# Fitting a nanobody to a mixed nonpolar and charged surface

A site that mixes greasy side chains, exposed backbone and charges poses a chemical problem: a binder must match its shape while compensating any polar groups that it strips of water. Here the site belonged to a bacterial protein, the putative Se/S carrier protein-like domain-containing protein.

Target sequence: MTTEAYEVVLFHSVSYALKAEKILKAKNISYKLIPVPRHISSDCGFCVRFPSRLHRQVVDALRDSVEFVAIRPL

Starting nanobody: EVQLVESGGGLVKPGGSLRLSCAASGRTSGIFMMAWFRQAPGKEREFVSAIFANGYTEYADSVKGRFTISRDNAKNSLYLQMNSLRAEDTAVYYCAAVATDEDSDDGELSFYWGQGTLVTVSS

Backbone model:
């Protein structure tokens, strides 16, 4: 049984990350707010981590509500 | 847990200045970021500025060039210098601290909030 893969949503600022968290929480989509991993970016900040199986749900929830930079594999 | 107490809010005329302070206490060694948020009447709480443990800072576009965030690590205190104040800066300003949960294996961030300090910019 493979371990669950994760992806992260990257944002331009803390404000966008927090708005995304609120939307995902309201829609009961599983996520965590974590520091941006260093292998993804040397910049400081937050990102939203979510299980890869939820990719479509996360994209659908955010694309019309919150601008984000990218979604990357963790 | 982290406890935050804001001070420095008040009434000021447009073009004026005000300095907000936030004293942090409790388990402060784990703080990853401190920040200021604000909430105007009838609006959602919005991000104002943040400073990370490594000194990196962020500002909302609406306050860049007018507000300056700073931190005194020895005093565990956060500051917001607000210059060139405008009526639209009127809000309750909240201090926030963000820390990784020491007892969690997954690195999830925990948010701690102060009670807020009111800033009114009015003639």
């Amino acid at each position: 049984m493979t371990t669950e893969a994760y992806e992260v949503v990257l944002f331009h600022s803390v404000s966008y990350a927090l708005k995304a968290e609120k939307i995902l929480k309201a829609k009961n989509i599983s996520y965590k707010l974590i520091p941006v991993p260093r292998h993804i970016s040397s910049d400081c900040g937050f990102c939203v981590r979510f299980p890869s199986r939820l990719h479509r749900q996360v994209v659908d929830a955010l694309r019309d509500s919150v601008e984000f930079v990218a979604i990357r594999p963790l | 847990e982290v406890q935050l107490v804001e001070s420095g809010g008040g009434l000021v005329k447009p073009g004026g200045s005000l300095r907000l302070s936030c004293a942090a206490s409790g388990r402060t060694s784990g703080i990853f970021m401190m920040a200021w948020f604000r909430q105007a009447p009838g609006k959602e709480r919005e991000f104002v500025s943040a400073i990370f443990a490594n000194g990196y800072t962020e500002y909302a576009d609406s306050v860049k060039g007018r507000f300056t965030i700073s931190r005194d690590n020895a005093k565990n205190s956060l500051y917001l210098q607000m210059n060139s104040l405008r009526a639209e800066d009127t809000a309750v300003y909240y201090c926030a601290a963000v820390a990784t949960d020491e007892d969690s294996d997954d690195g999830e961030l925990s948010f701690y909030w102060g009670q807020g300090t009111l800033v009114t910019v009015s003639s």

All structures were predicted, and each outcome came from comparing computed interfaces, with nothing measured. Numbering runs sequentially along each chain, without an antibody scheme.

The target offered V14 and L18 on a helix, L33, I34, P35 and F46 on strands beside the charged K32 and R49, and a loop bearing D43, C44 and G45. The nanobody met these with its framework and its three binding loops, CDR1 to CDR3. Each candidate carried script-chosen mutations in the binder and was compared with the working design, the best so far.

## The loops facing the target's strands

Candidate 1 combined F32H, Y56Q, V98N and L109V, for a large predicted loss. Binder F32, V98 and L109 had all touched target F46, while binder Y56 lay against target C44. The variant had no reliable pose. Added polarity around an aromatic ring was a plausible cause, but no single mutation could be blamed.

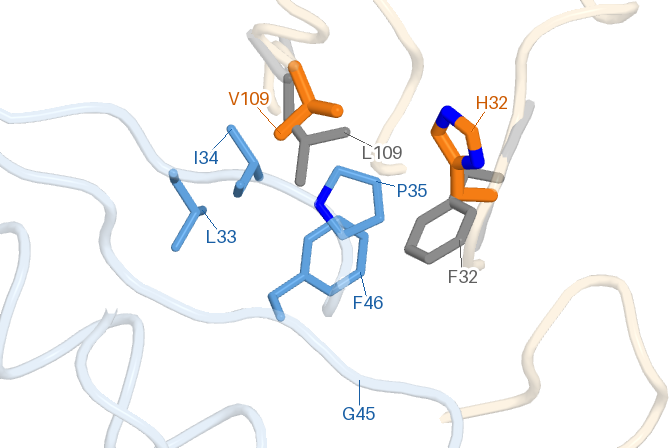
L109V and F32H beside target L33, I34, P35 and F46, with old side chains gray, new ones orange and target residues blue. Here and below, any dashes link polar atoms that lie close in one sampled model; the discussion ignores those that don't recur across predictions.

Candidate 2, T100F in CDR3, made no appreciable difference in silico. The threonine had lacked a steady partner, and the phenylalanine reached target P35. Aromatic rings often sit well on proline, but this added contact brought no clear benefit, and the mutation was not kept.

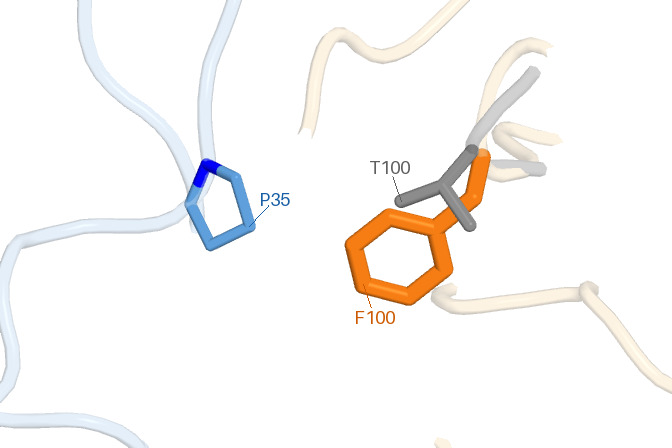
T100F beside target P35.

With E108V, also in CDR3, candidate 3 came out level in silico and was set aside. Valine rested against target K32 as glutamate had, while binder D106 lost its salt bridge to that lysine. The ion pair therefore seemed to contribute little.

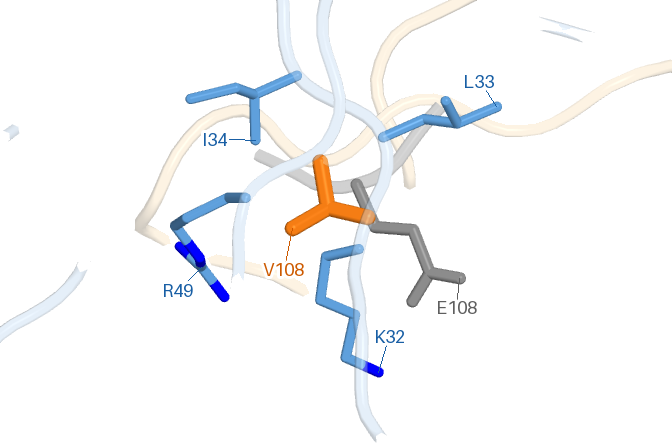
E108V with target K32, L33, I34 and R49.

Candidate 4 carried F52W, G107D, L109Y and F111M, and it underperformed badly in silico. Binder L109 had formed a backbone-to-backbone hydrogen bond with target L33, binder F111 had spanned target L18, L33 and F46, and binder F52 had covered target C44 and G45. Larger rings may have crowded these fits, although the variant could not be placed with confidence.

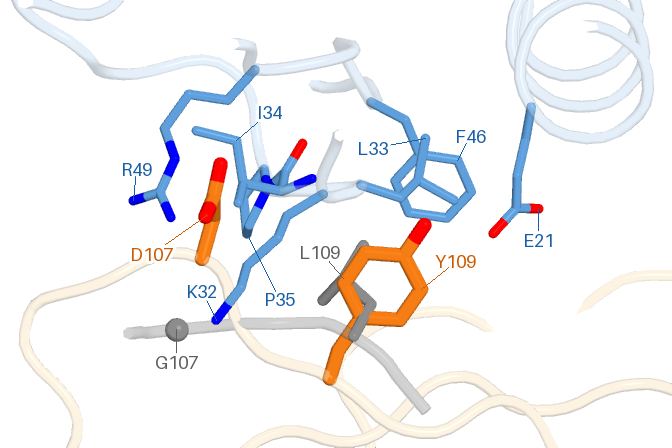
L109Y and G107D, overlaid on the earlier pose, near target K32, L33, I34, P35 and F46.

M33T, Y56N, E58R and L109F gave candidate 5 a large predicted loss. Among the contacts at stake were those of binder M33 with target V14 and F46, and a hydrogen bond from binder E58 to the backbone of target V14. No dependable pose emerged to show which change mattered.

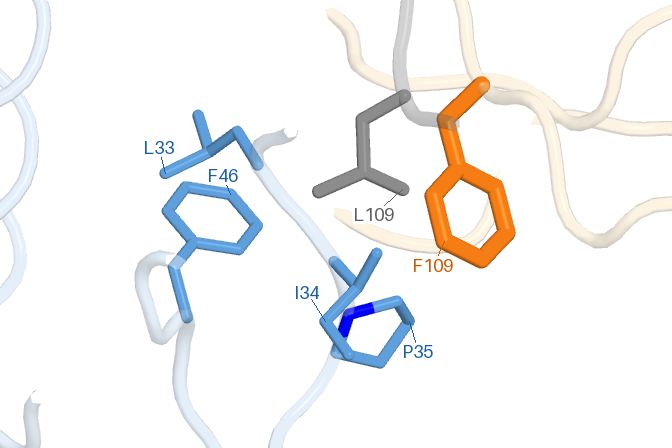
L109F, overlaid on the earlier pose, with target L33, I34, P35 and F46.

Candidate 6 brought together M33H, Y56I, D106S and F111L, and fell far behind in silico. Binder M33 and F111 had both bordered target F46, so a more polar residue at one position and a smaller one at the other may have loosened that cluster. Its binding mode was too uncertain to confirm this.

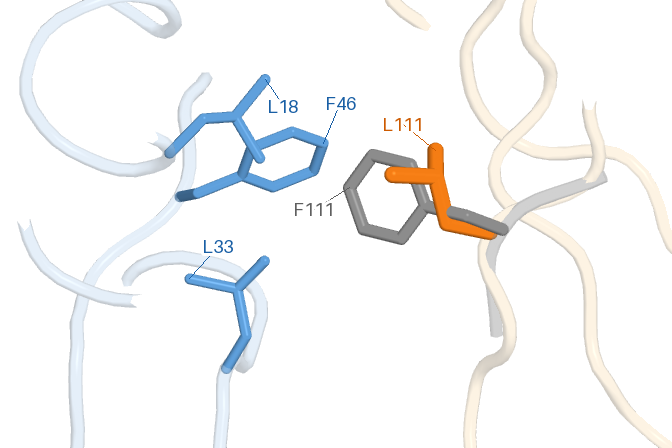
F111L, overlaid on the earlier pose, with target L18, L33 and F46.

## The rim and the surroundings of target F46

Candidate 7, with S29D, A53N, T57I and G107D, was computed to be about neutral and was not retained. The first three positions had no steady target contact before or after, and binder position 107 only grazed target L33, I34 and P35. Such peripheral sites apparently tolerated quite different chemistry.

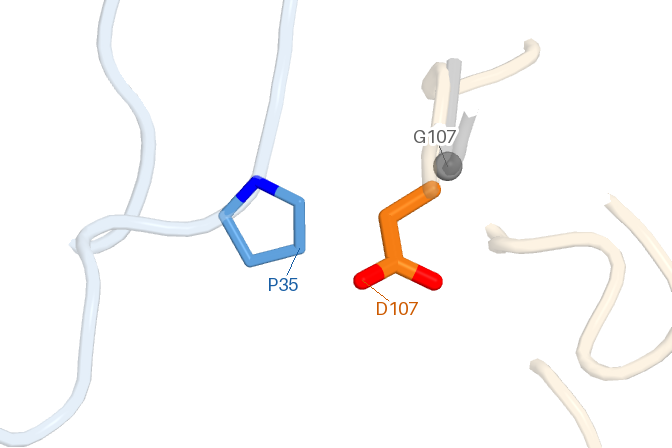
G107D near target P35.

In candidate 8, V98D alone produced a large predicted loss. This CDR3 valine had rested on target F46, and with aspartate no credible complex was found. Burying a carboxylate without a partner costs it its hydration, which probably explained the result.

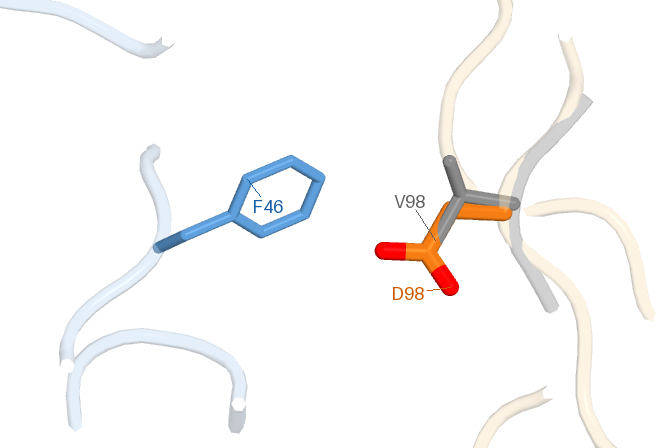
V98D, overlaid on the earlier pose, beside target F46.

Candidate 9, M33D in CDR1, severely underperformed in silico. Methionine had lain against target V14 and F46, whereas the aspartate variant had no trustworthy pose. A short, charged side chain was presumably a poor substitute between two nonpolar partners.

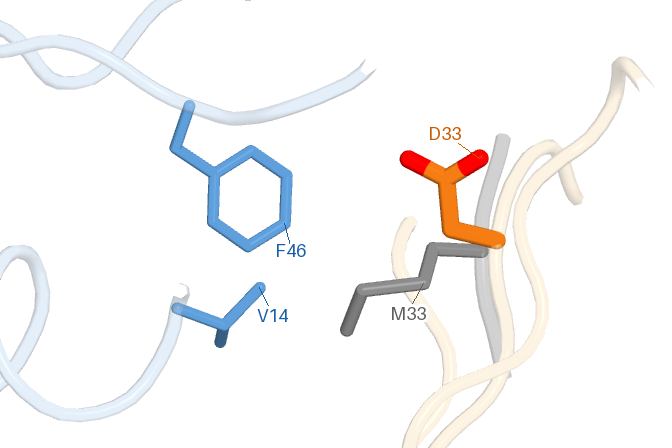
M33D, overlaid on the earlier pose, with target V14 and F46.

Y56H in CDR2 left candidate 10 essentially tied with the working design in silico, and it was not adopted. Histidine preserved the contact with target C44, suggesting that either ring could serve there.

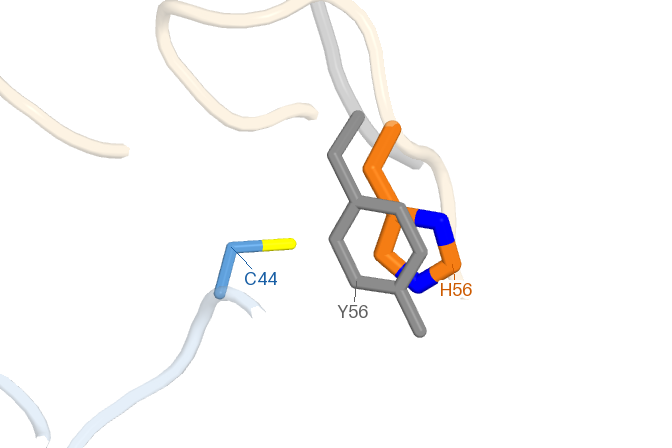
Y56H beside target C44.

Candidate 11 introduced F32N, N54Q, D106G and L109F, and the predicted loss was large. Binder F32 and L109 had both covered target P35 and F46, and the variant could not be positioned reliably. Every candidate that altered L109 had now fared badly, though always with other mutations present.

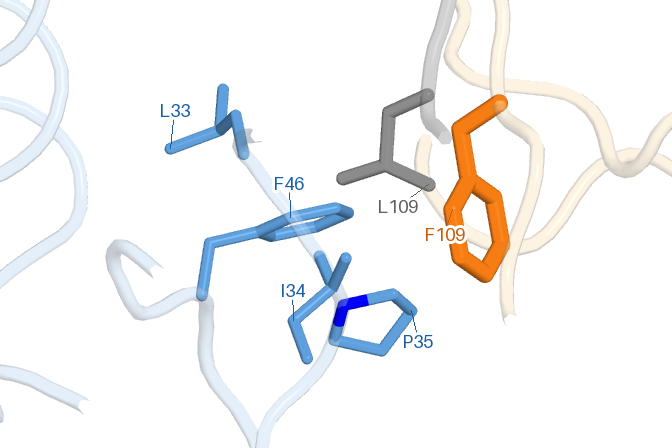
L109F with target L33, I34, P35 and F46.

Candidate 12, V98L, outperformed the working design by a wide margin in silico and replaced it. Leucine kept the contact with target F46 while its neighbours shifted. Binder F47 reached target L18, binder F52 moved from target C44 to F46, and binder E108 formed a salt bridge with target R49. Meanwhile binder L109 left target F46, and binder D106 lost its bridge to target K32. Taken with V98D, this suggested a nonpolar space that leucine filled better than valine.

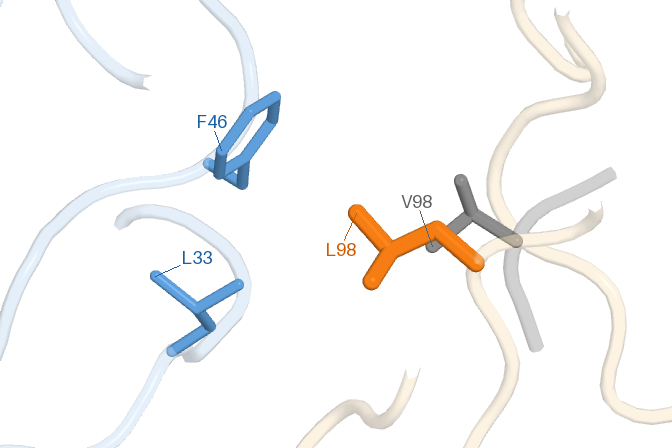
V98L with target L33 and F46.

## The target's C44 loop and its neighbours

Candidate 13 added F52L in CDR2, with little predicted change, and was not carried forward. The ring had pressed against target V14 and F46, while leucine merely brushed target V14 and G45. Binder E108 also switched its salt bridge from target R49 to K32. An aromatic residue at position 52 seemed dispensable in this background.

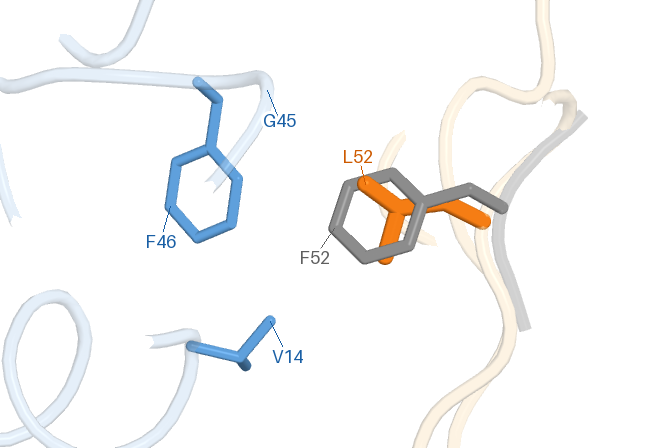
F52L with target V14, G45 and F46.

A53Y, Y56K, T100F and E102P gave candidate 14 a predicted gain, and all four joined L98 in the working design. Binder Y56 had by then lost steady contact, but lysine there made a salt bridge with target D43 and a hydrogen bond to the backbone of target C44. Its long, positive side chain suited a loop offering a carboxylate and carbonyl oxygens.

From previously idle positions, binder Y53 met target C44 and binder F100 met target P35, while position 102 still had no steady partner. Binder F32, F52 and N54 also closed on target C44, the first two leaving target F46, and binder D106 lost a bridge to target R49. Since T100F had been neutral earlier, fuller engagement of the loop was a reasonable explanation, but no mutation was isolated here.

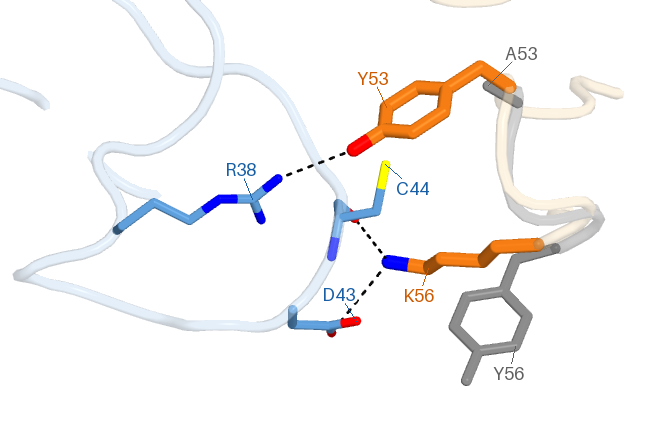
Y56K and A53Y with target R38, D43 and C44.

Candidate 15 carried M33V and suffered a large predicted loss. Methionine had sat against target F46, which valine scarcely reached. Binder F47 also left target L18, and new contacts of binder F52 with target F46 and binder D106 with target R49 did not compensate. Together with M33D, this implied that the position needed length as well as nonpolar character.

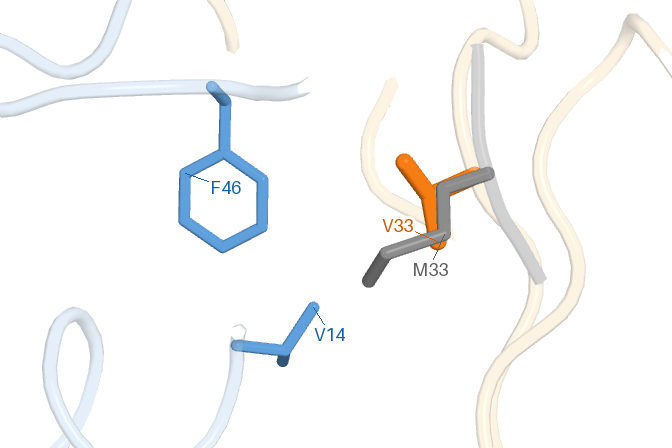
M33V with target V14 and F46.

Candidate 16, bearing E58R, F100Y, G107P and F111Y, strongly underperformed in silico. Binder position 58 traded its hydrogen bond to the backbone of target V14 for one to the backbone of target C44, where binder K56 lost its own. Both tyrosines kept the former contacts, and proline stayed marginal. Binder F47 and F52 lost contact with target L18 and V14 respectively, and extra salt bridges to target K32 and R49 did not make up the difference. The charge reversal or a hydroxyl near target L18 and L33 might have been responsible.

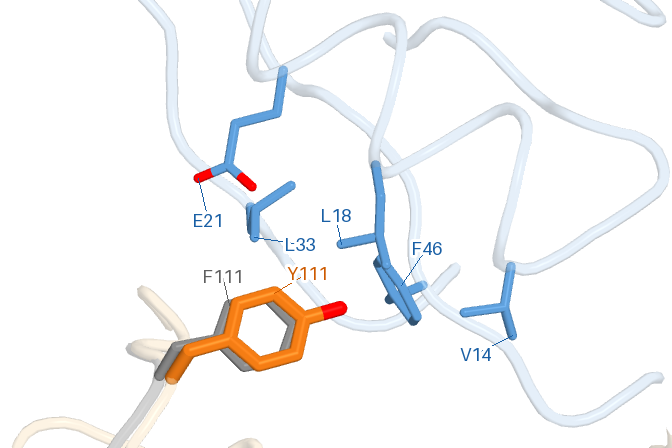
F111Y with target V14, L18, E21, L33 and F46.

For candidate 17, F52K, N54F, F100L and G107R added up to a large predicted loss. The new lysine hydrogen-bonded to the backbone of target D43, but binder positions 32, 52, 53 and 54 no longer covered target C44, and binder K56 lost its hydrogen bond there. Binder R107 reached target P35 as position 100 let go of it. Disrupted packing around the loop seemed the likeliest cause.

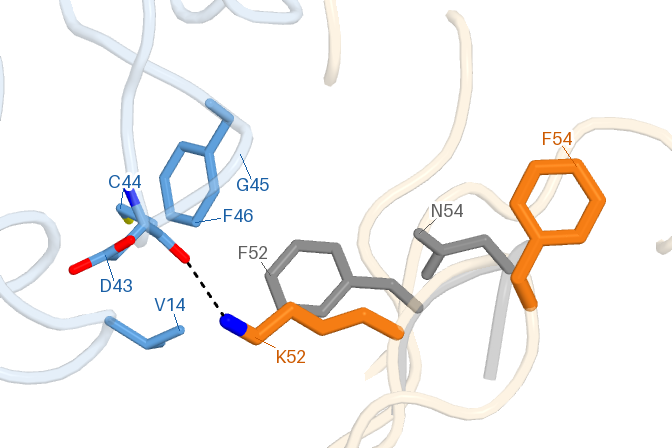
F52K and N54F with target V14, D43, C44, G45 and F46.

Candidate 18, G107D in CDR3, showed neither a clear predicted gain nor a loss and was not kept. Like glycine, aspartate only skimmed target L33, I34 and P35. Salt bridges appeared from binder D106 to target R49 and from binder E108 to target K32, without evident benefit.

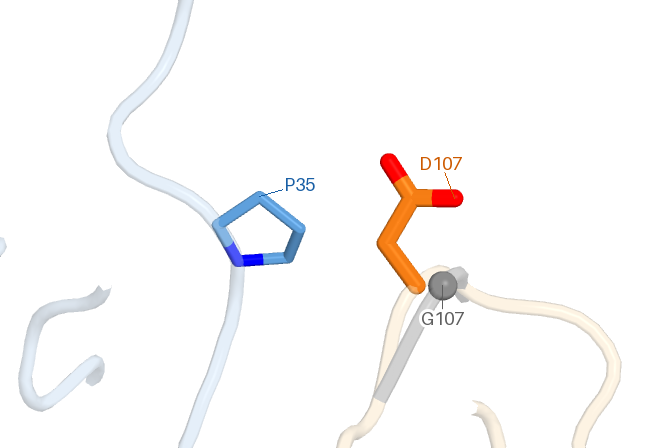
G107D beside target P35.

## The whole interface

The best design overall was candidate 14, which carried A53Y, Y56K, V98L, T100F and E102P and far outperformed the starting nanobody in silico.

Final sequence: EVQLVESGGGLVKPGGSLRLSCAASGRTSGIFMMAWFRQAPGKEREFVSAIFYNGKTEYADSVKGRFTISRDNAKNSLYLQMNSLRAEDTAVYYCAALAFDPDSDDGELSFYWGQGTLVTVSS

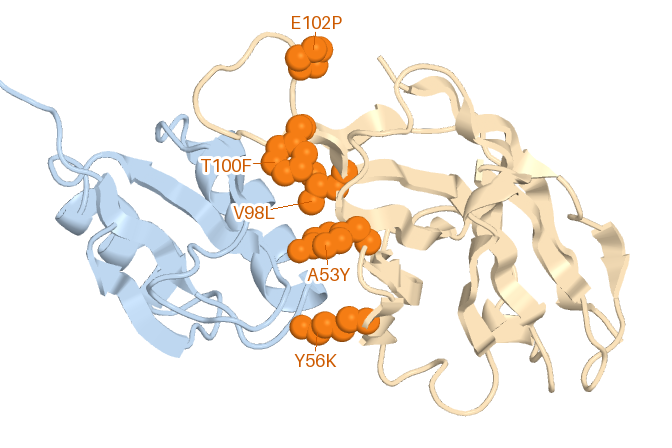
The final complex, with the target pale blue, the binder pale orange and side chains that differ from the start as orange spheres.

The predictions favored nonpolar side chains with enough reach to meet target F46, namely leucine at binder position 98 and methionine at 33. Single mutations supported both preferences. Binder L109 and F111 lay against target L33, framework F37 and F47 covered the target helix, binder F32 met target P35, and binder E58 bonded to the backbone of target V14, although none of these was tested alone. At the target's D43 and C44, the favored combination included lysine at binder position 56 and tyrosine at 53.

The predictions argued against aspartate at binder positions 33 and 98, against shortening M33, and against changing several central contacts at once. The rim was more forgiving, but extra salt bridges to target K32 or R49 brought no evident predicted gain and did not substitute for close nonpolar packing.